Researcher: The target is a bacterial DUF985 domain-containing protein, and the binder is a nanobody, with both numbered sequentially rather than by an antibody scheme.

Target: MTKNDWITQLRLEPHPVEGGYFRRAYQSDYLCDDVPYAKTARRLMTSIFYMLTDDSPIGYLHVNHADIMHYFHAGSPLRYLIVHPDGQLQRARLGANPAAGEQLQLLVKGGCWKTAILDAGQFSLLSEAVSPGFQYSDMALITGQELQTRFPALWPELKNYTKEPHDA

Starting nanobody: QVQLQESGGGLVQAGGSLRLSCAASGSSFRFNSTGWYRQAPGKQRELLASIEYDGDTNYADSVKDRFTISRDNAKNTVYLQINSLKPEDTAVYYCNSRRLTPGGTTEDYWGQGTQVTVSS

Modelled complex:
Amino acid sequence: MTKNDWITQLRLEPHPVEGGYFRRAYQSDYLCDDVPYAKTARRLMTSIFYMLTDDSPIGYLHVNHADIMHYFHAGSPLRYLIVHPDGQLQRARLGANPAAGEQLQLLVKGGCWKTAILDAGQFSLLSEAVSPGFQYSDMALITGQELQTRFPALWPELKNYTKEPHDA
Amino acid sequence: QVQLQESGGGLVQAGGSLRLSCAASGSSFRFNSTGWYRQAPGKQRELLASIEYDGDTNYADSVKDRFTISRDNAKNTVYLQINSLKPEDTAVYYCNSRRLTPGGTTEDYWGQGTQVTVSS
């Protein structure tokens, strides 16, 4: 299947914040009231299809309160850069080939900043499951200025993966 | 920095309706979670309803059949429609705007409140 076949079949839309394409695929009917970072209830789990493409190759650097599990489906591998709260940079690849060091599943724990990059090929298709369930108020993009202030040693490598949130 | 201004409160007879507005000013409002709370004299502030950027809503069980939260992103305004009002709905109504910062901490902003008084 081509990039456009996947977009049509899965009814993917441009992601309003992070880049790429997505669609909410599931959200739990159950709510959880006792989430440490939340004042309101959260769904137990949400999931999306997510796709990076040659025309939208960057999932821009952002942090989320909740854990996110990524599941590879099809296409080219993705390069993940994950900044831990202590400033350590984790490098991973999501993809179909374990012999090449690619992971079929990748966990990013809440409180880490992540970015995903499609370096080659026309697309990479994956799912993300988020628990407690995703809300936009639980995520934030990081600006170039904030990145430079908080993680100055990482600035040279990560500066191109930030997105300014002005009215975005 | 977000500043919030509530309006639309007032005196209304039991069974009546009001539409409360929470207008946001300052920088980025778009991805904040907005909640409506109320506080009657001598009581704890209670959450009534909340709304996310994408329109996802949550309601307290006590009001879910009578209150409706909505948002107009073009006007940076969140509304609370409060119907079938009862004397026990008398309170100061506050809006709250809440977001995760890029640094991984949560910020809250509160308005000054608007008084709703329901007479029998």
């Amino acid at each position: 299947m081509t990039k456009n076949d996947w977009i049509t079949q899965l009814r993917l839309e441009p992601h309003p914040v992070e880049g790429g394409y997505f669609r909410r695929a599931y959200q739990s009917d159950y709510l959880c009231d006792d989430v440490p970072y939340a004042k309101t209830a959260r769904r137990l789990m949400t999931s999306i299809f997510y796709m990076l493409t040659d025309d939208s190759p960057i999932g821009y650097l952002h942090v989320n309160h909740a854990d996110i599990m990524h599941y590879f489906h099809a296409g080219s591998p993705l390069r993940y850069l994950i900044v831990h709260p202590d400033g350590q940079l984790q490098r991973a690849r999501l993809g179909a080939n374990p012999a090449a060091g690619e992971q079929l599943q990748l966990l990013v724990k809440g409180g880490c900043w992540k970015t995903a990059i499609l370096d080659a090929g026309q697309f990479s298709l994956l799912s993300e499951a988020v628990s407690p369930g995703f809300q936009y108020s639980d995520m934030a993009l990081i600006t170039g200025q904030e990145l430079q202030t908080r993680f100055p040693a990482l600035w040279p490598e990560l500066k191109n993966y930030t997105k300014e949130p002005h009215d975005a | 920095q977000v500043q919030l201004q509530e309006s639309g409160g007032g005196l209304v007879q039991a069974g009546g309706s009001l539409r409360l507005s929470c207008a946001a000013s300052g920088s980025s409002f778009r991805f904040n979670s907005t909640g409506w709370y109320r506080q009657a004299p001598g009581k704890q502030r209670e959450l009534l309803a909340s709304i996310e950027y994408d329109g996802d809503t949550n309601y307290a069980d006590s009001v879910k059949d009578r209150f409706t939260i909505s948002r107009d992103n073009a006007k940076n305004t969140v509304y609370l429609q409060i119907n079938s009002l009862k004397p026990e709905d008398t309170a100061v109504y506050y809006c709250n705007s809440r977001r995760l910062t890029p640094g991984g901490t949560t910020e809250d902003y509160w308005g000054q409140g608007t008084q709703v008084t329901v007479s029998s």

Where is the site?

Modeller: It spans target residues Gln135 to Ile142, with Val17, Lys39 to Arg43, Val63 to His65 and Trp113 nearby. All structures and binding effects here come from computation, not experiment.

Researcher: What does Glu52Leu do in the binder's CDR2?

Modeller: Predicted binding is sharply reduced. Glu52 hydrogen-bonds to target Gln135 and to the side chain and backbone of Ser137. Leucine's side chain cannot make those bonds, which probably explains the loss, though the mutant has no reliable pose to inspect.

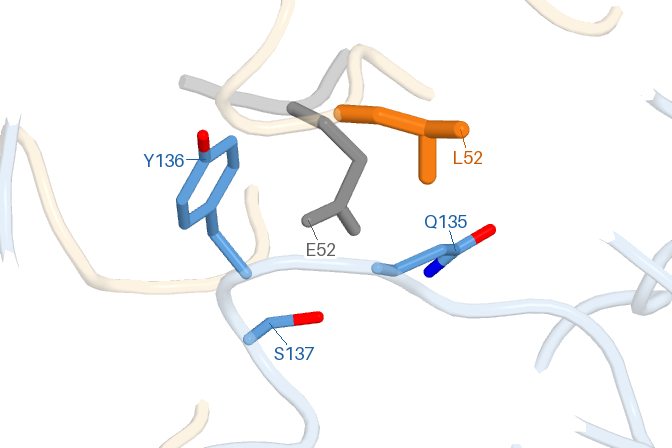
Glu52Leu is overlaid on the earlier pose near target Gln135 and Ser137, with the old side chain gray, the new orange and target residues blue. Each close-up shows one of several predicted models, with close polar atoms joined by dashes; some don't hold up in repeat predictions, and the text doesn't count them.

Researcher: And Ser33Tyr, in CDR1?

Modeller: It comes out far behind in the prediction. Ser33 only grazes target Ser137, and with tyrosine the binder cannot be placed confidently. The ring may be too large for the space.

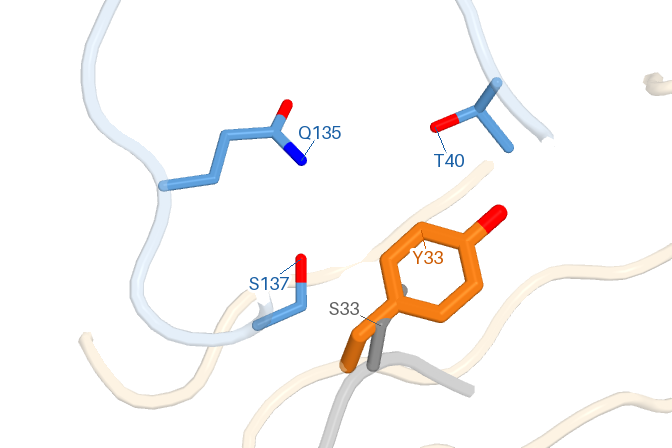
Ser33Tyr is shown with target Thr40, Gln135 and Ser137.

Researcher: What about Phe31Val, in the same loop?

Modeller: That is expected to hurt. Phe31 rests against target Val17 and Tyr136, whereas valine scarcely reaches Tyr136. It seems too short to cover this hydrophobic patch.

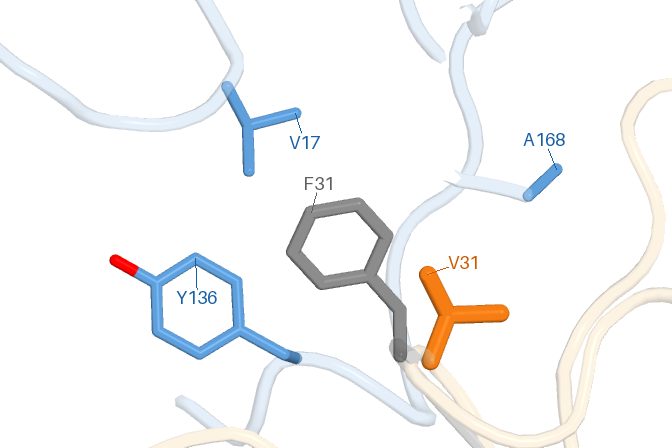
Phe31Val appears beside target Val17 and Tyr136.

Researcher: How does Glu52Tyr fare?

Modeller: It badly underperforms in silico, with no dependable pose. Tyrosine can hydrogen-bond, but one hydroxyl on a bulky ring presumably cannot reproduce the carboxylate's bonds to target Gln135 and Ser137.

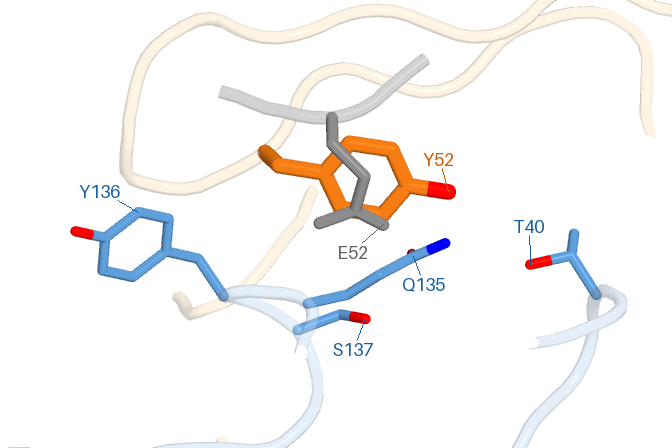
Glu52Tyr is drawn with target Gln135, Tyr136 and Ser137.

Researcher: And Ser28Gly, in CDR1?

Modeller: Predicted binding is improved, so this mutant replaces the start as the incumbent, the design that further changes build on. Neither residue contacts the target steadily. Elsewhere, binder Pro102 gains packing against target Trp113, while binder Leu100 loses it against target Val63. Glycine may ease the loop's conformation, but the contacts offer no clear explanation.

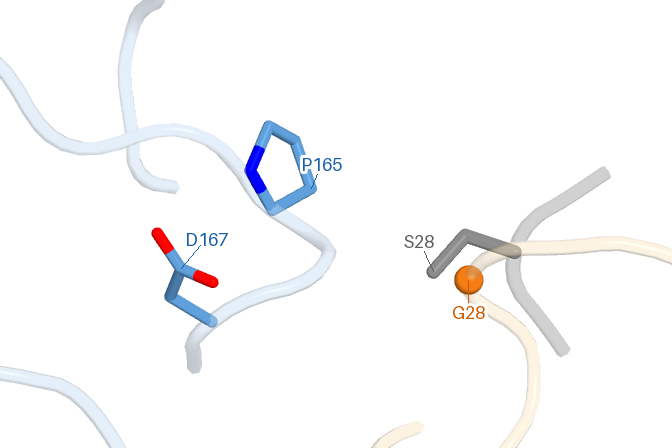
Ser28Gly is shown with target Pro165 and Asp167.

Researcher: What about Ser27Phe, next door?

Modeller: It falls behind the incumbent in the prediction. Serine has no lasting target contact, and phenylalanine merely brushes Asp167. An exposed ring beside an acid may be unfavorable, though that is thin evidence.

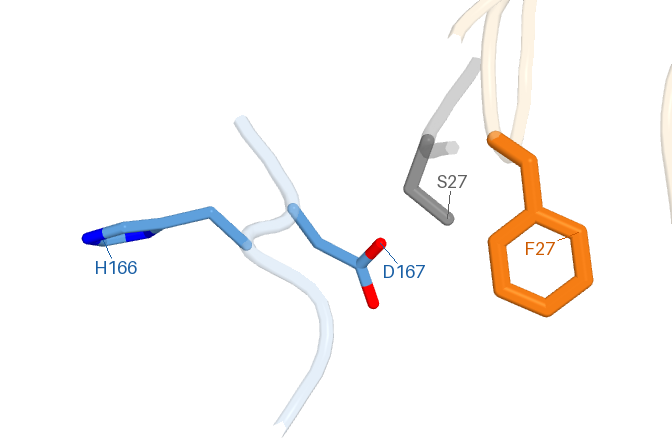
Ser27Phe appears with target His166 and Asp167.

Researcher: What does Pro102Glu do in CDR3?

Modeller: Predicted binding is reduced. Proline lies against target Trp113 and Glu146. Glutamate adds hydrogen bonds to target Thr143 and Trp113, but brings its negative charge near Glu146. Binder Arg30 gains a salt bridge to target Asp167, while binder Glu52 loses two hydrogen bonds. Repulsion and those losses plausibly outweigh the gains.

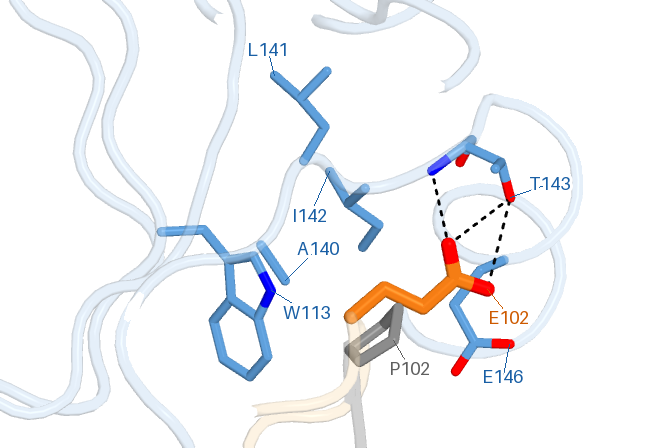
Pro102Glu is drawn among target Trp113, Ile142, Thr143 and Glu146.

Researcher: And Ser33Ala/Asp56Glu/Asn58Tyr, across CDR1 and CDR2?

Modeller: This mutant outperforms the incumbent in silico, and all three changes are kept. Ala33 grazes target Ser137 as serine did, and Glu56 preserves the salt bridge to target Arg43. Asn58 hardly reached target Leu31 and Ala41, whereas Tyr58 packs against Thr40, which binder Leu47 gives up. Binder Arg98 and Pro102 gain hydrogen bonds, Glu52 loses one, and Leu100 recovers target Val63. The ring may contribute, but no change can be credited alone.

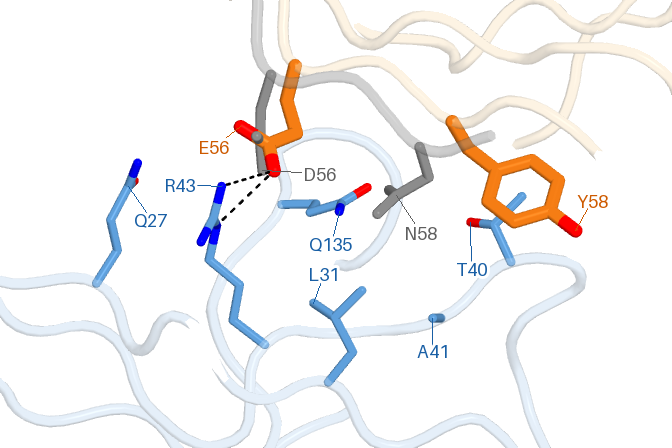
Asp56Glu and Asn58Tyr are shown with target Thr40, Ala41 and Arg43.

Researcher: How about Asp54Ser/Glu56Ile/Pro102Asn, in CDR2 and CDR3?

Modeller: It is expected to hurt greatly, and no trustworthy pose emerges. In the incumbent, Asp54 meets target Tyr136, Glu56 pairs with target Arg43, and Pro102 contacts target Trp113, Ile142 and Glu146. Losing the salt bridge or proline's rigidity could matter, but the effects cannot be separated.

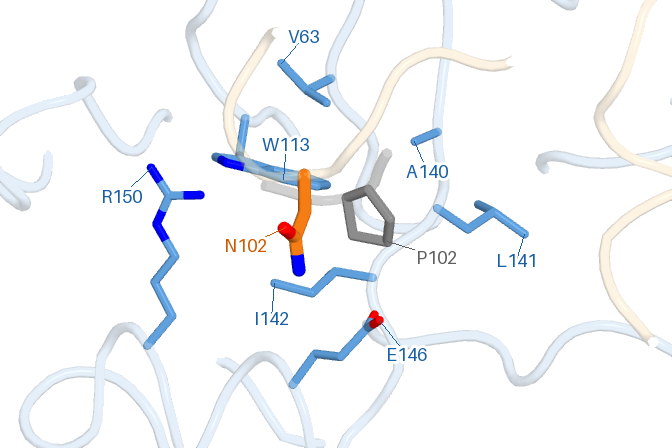
Pro102Asn appears with target Trp113, Ile142 and Glu146.

Researcher: And Phe31Leu/Asp54Arg/Gly104Gln, one in each CDR?

Modeller: Predicted binding is greatly reduced, and the binder's placement becomes uncertain. The changes remove the ring on target Val17 and Tyr136, reverse a charge beside Tyr136, and add a polar side chain near target His65 and Trp113. Any of them could be responsible.

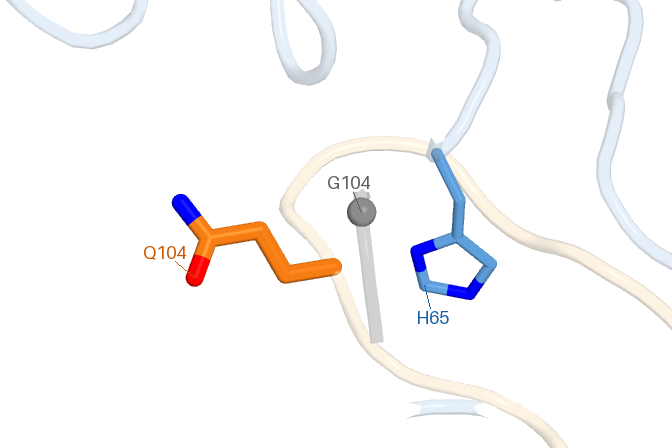
Gly104Gln is overlaid on the earlier pose beside target His65.

Researcher: What does Phe31Ser do?

Modeller: It underperforms in silico. Phenylalanine's packing on target Val17 and Tyr136 gives way to faint contact with Tyr136 and Ser137. As with valine, the likely cost is lost hydrophobic coverage.

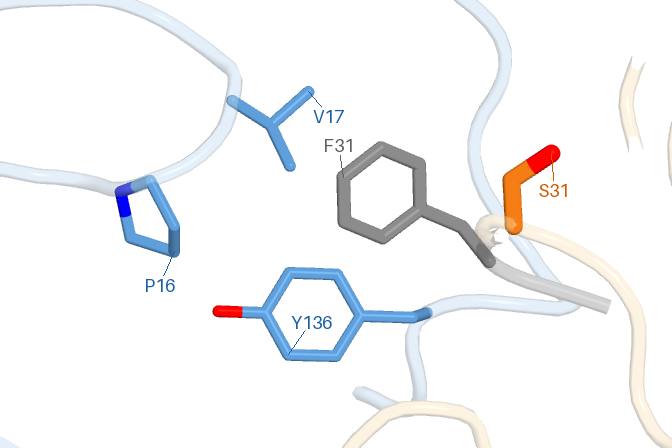
Phe31Ser is drawn with target Pro16, Val17 and Tyr136.

Researcher: And Asn32Ala/Thr101Ser/Gly104Val, in CDR1 and CDR3?

Modeller: It comes out ahead in the prediction and becomes the incumbent. Ala32 remains marginal at target Ser137, as does Ser101 at target Val63 and Ala140. Where Gly104 only skimmed target His65 and Trp113, valine settles against Val63 and Trp113, although binder Thr106 loses its hydrogen bond to His65. The new nonpolar packing is a plausible cause, but this mutant does not isolate it.

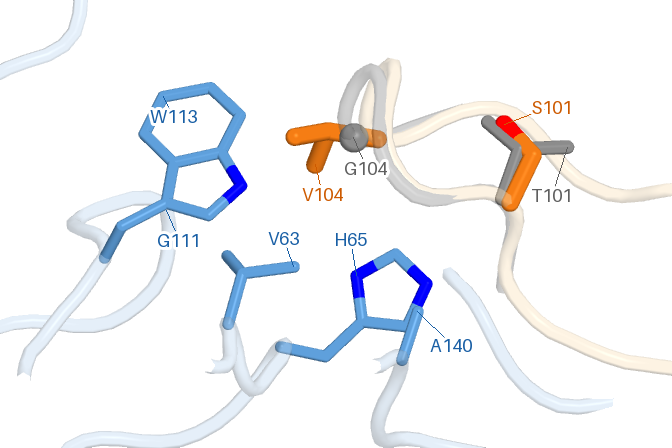
Gly104Val and Thr101Ser appear with target Val63, Trp113 and Ala140.

Researcher: What about Phe31Ile?

Modeller: Predicted binding is essentially unchanged, so Phe31 stays. Isoleucine retains target Val17 and Tyr136 and also reaches Met139. A sufficiently large hydrophobic side chain apparently serves without being aromatic.

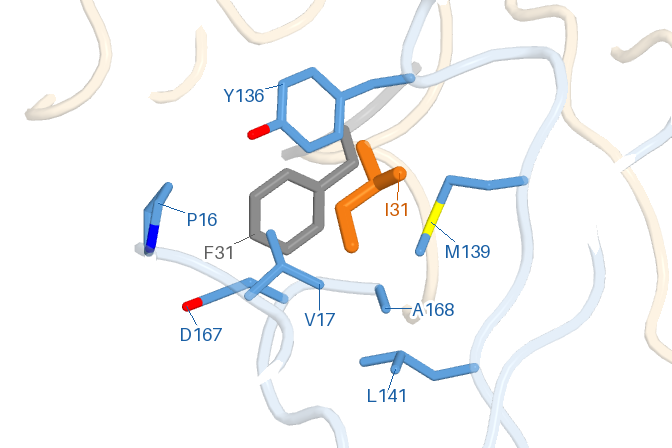
Phe31Ile is shown with target Val17, Tyr136 and Met139.

Researcher: And Tyr53Glu, in CDR2?

Modeller: It comes out about level in the prediction and is not kept. Tyrosine lies against target Pro16 and Tyr136, while glutamate keeps only Tyr136. Binder Glu52 gains a salt bridge to target Arg42, and binder Asp54 a hydrogen bond to target Gln135, but other hydrogen bonds and packing disappear. These shifts may cancel.

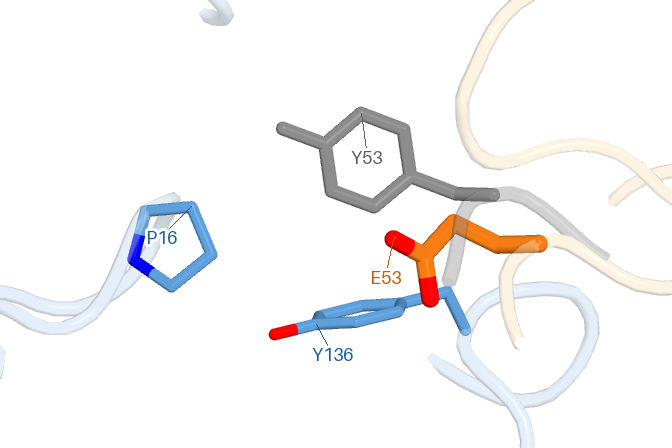
Tyr53Glu is drawn beside target Pro16 and Tyr136.

Researcher: How does Val104Phe fare, in CDR3?

Modeller: It is expected to help, and it is carried forward. Phenylalanine keeps valine's contacts with target Val63 and Trp113 and extends to His65 and Gly111. This time the gain belongs to one change, probably because the broad ring covers more of that surface.

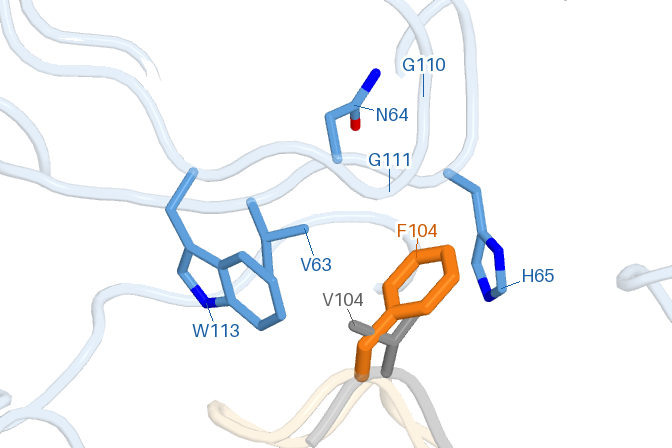
Val104Phe appears among target Val63, His65, Gly111 and Trp113.

Researcher: And Ser27Thr, in CDR1?

Modeller: It makes little difference in silico, so Ser27 stays. Threonine sits more closely against target Asp167, which serine only brushes, but that contact appears to add little.

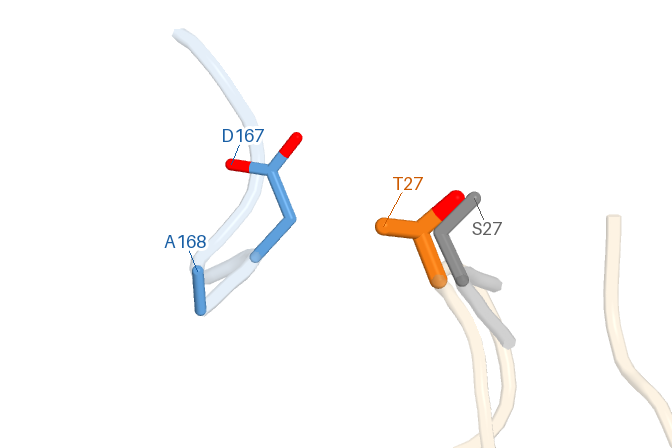
Ser27Thr is shown with target Asp167 and Ala168.

Researcher: Which design is best overall?

Modeller: The one carrying Ser28Gly/Asn32Ala/Ser33Ala/Asp56Glu/Asn58Tyr/Thr101Ser/Gly104Phe. Its predicted binding is greatly improved over the start, and its interface is modelled with confidence.

Its sequence is: QVQLQESGGGLVQAGGSLRLSCAASGSGFRFAATGWYRQAPGKQRELLASIEYDGETYYADSVKDRFTISRDNAKNTVYLQINSLKPEDTAVYYCNSRRLSPGFTTEDYWGQGTQVTVSS

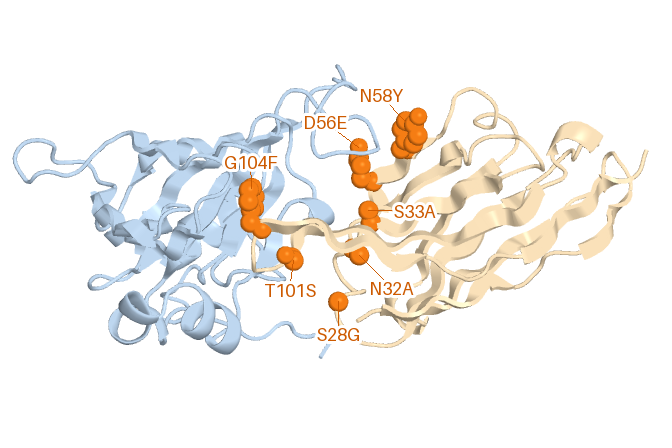
The whole final complex shows the target in pale blue and the binder in pale orange, with changed side chains as orange spheres.

Researcher: So what does this target want from a binder?

Modeller: The predictions favor hydrophobic packing around a polar core. At binder position 52 they favor glutamate, bonded to target Ser137. At 31, phenylalanine or isoleucine covers target Val17 and Tyr136, and at 104, phenylalanine covers the surface around target Val63 and Trp113. Binder Leu100 packs extensively and makes a backbone hydrogen bond with target Ser137, though no mutant tests it.

They also favor glycine at binder position 28 and retaining Pro102. An acid at 56 facing target Arg43, tyrosine at 58 against target Thr40, and alanine at 33 have support only in combination.

The changes to avoid, on these predictions, are leucine or tyrosine at 52, a bulky ring at 27 or 33, a short side chain at 31, and an acid at 102 beside target Glu146.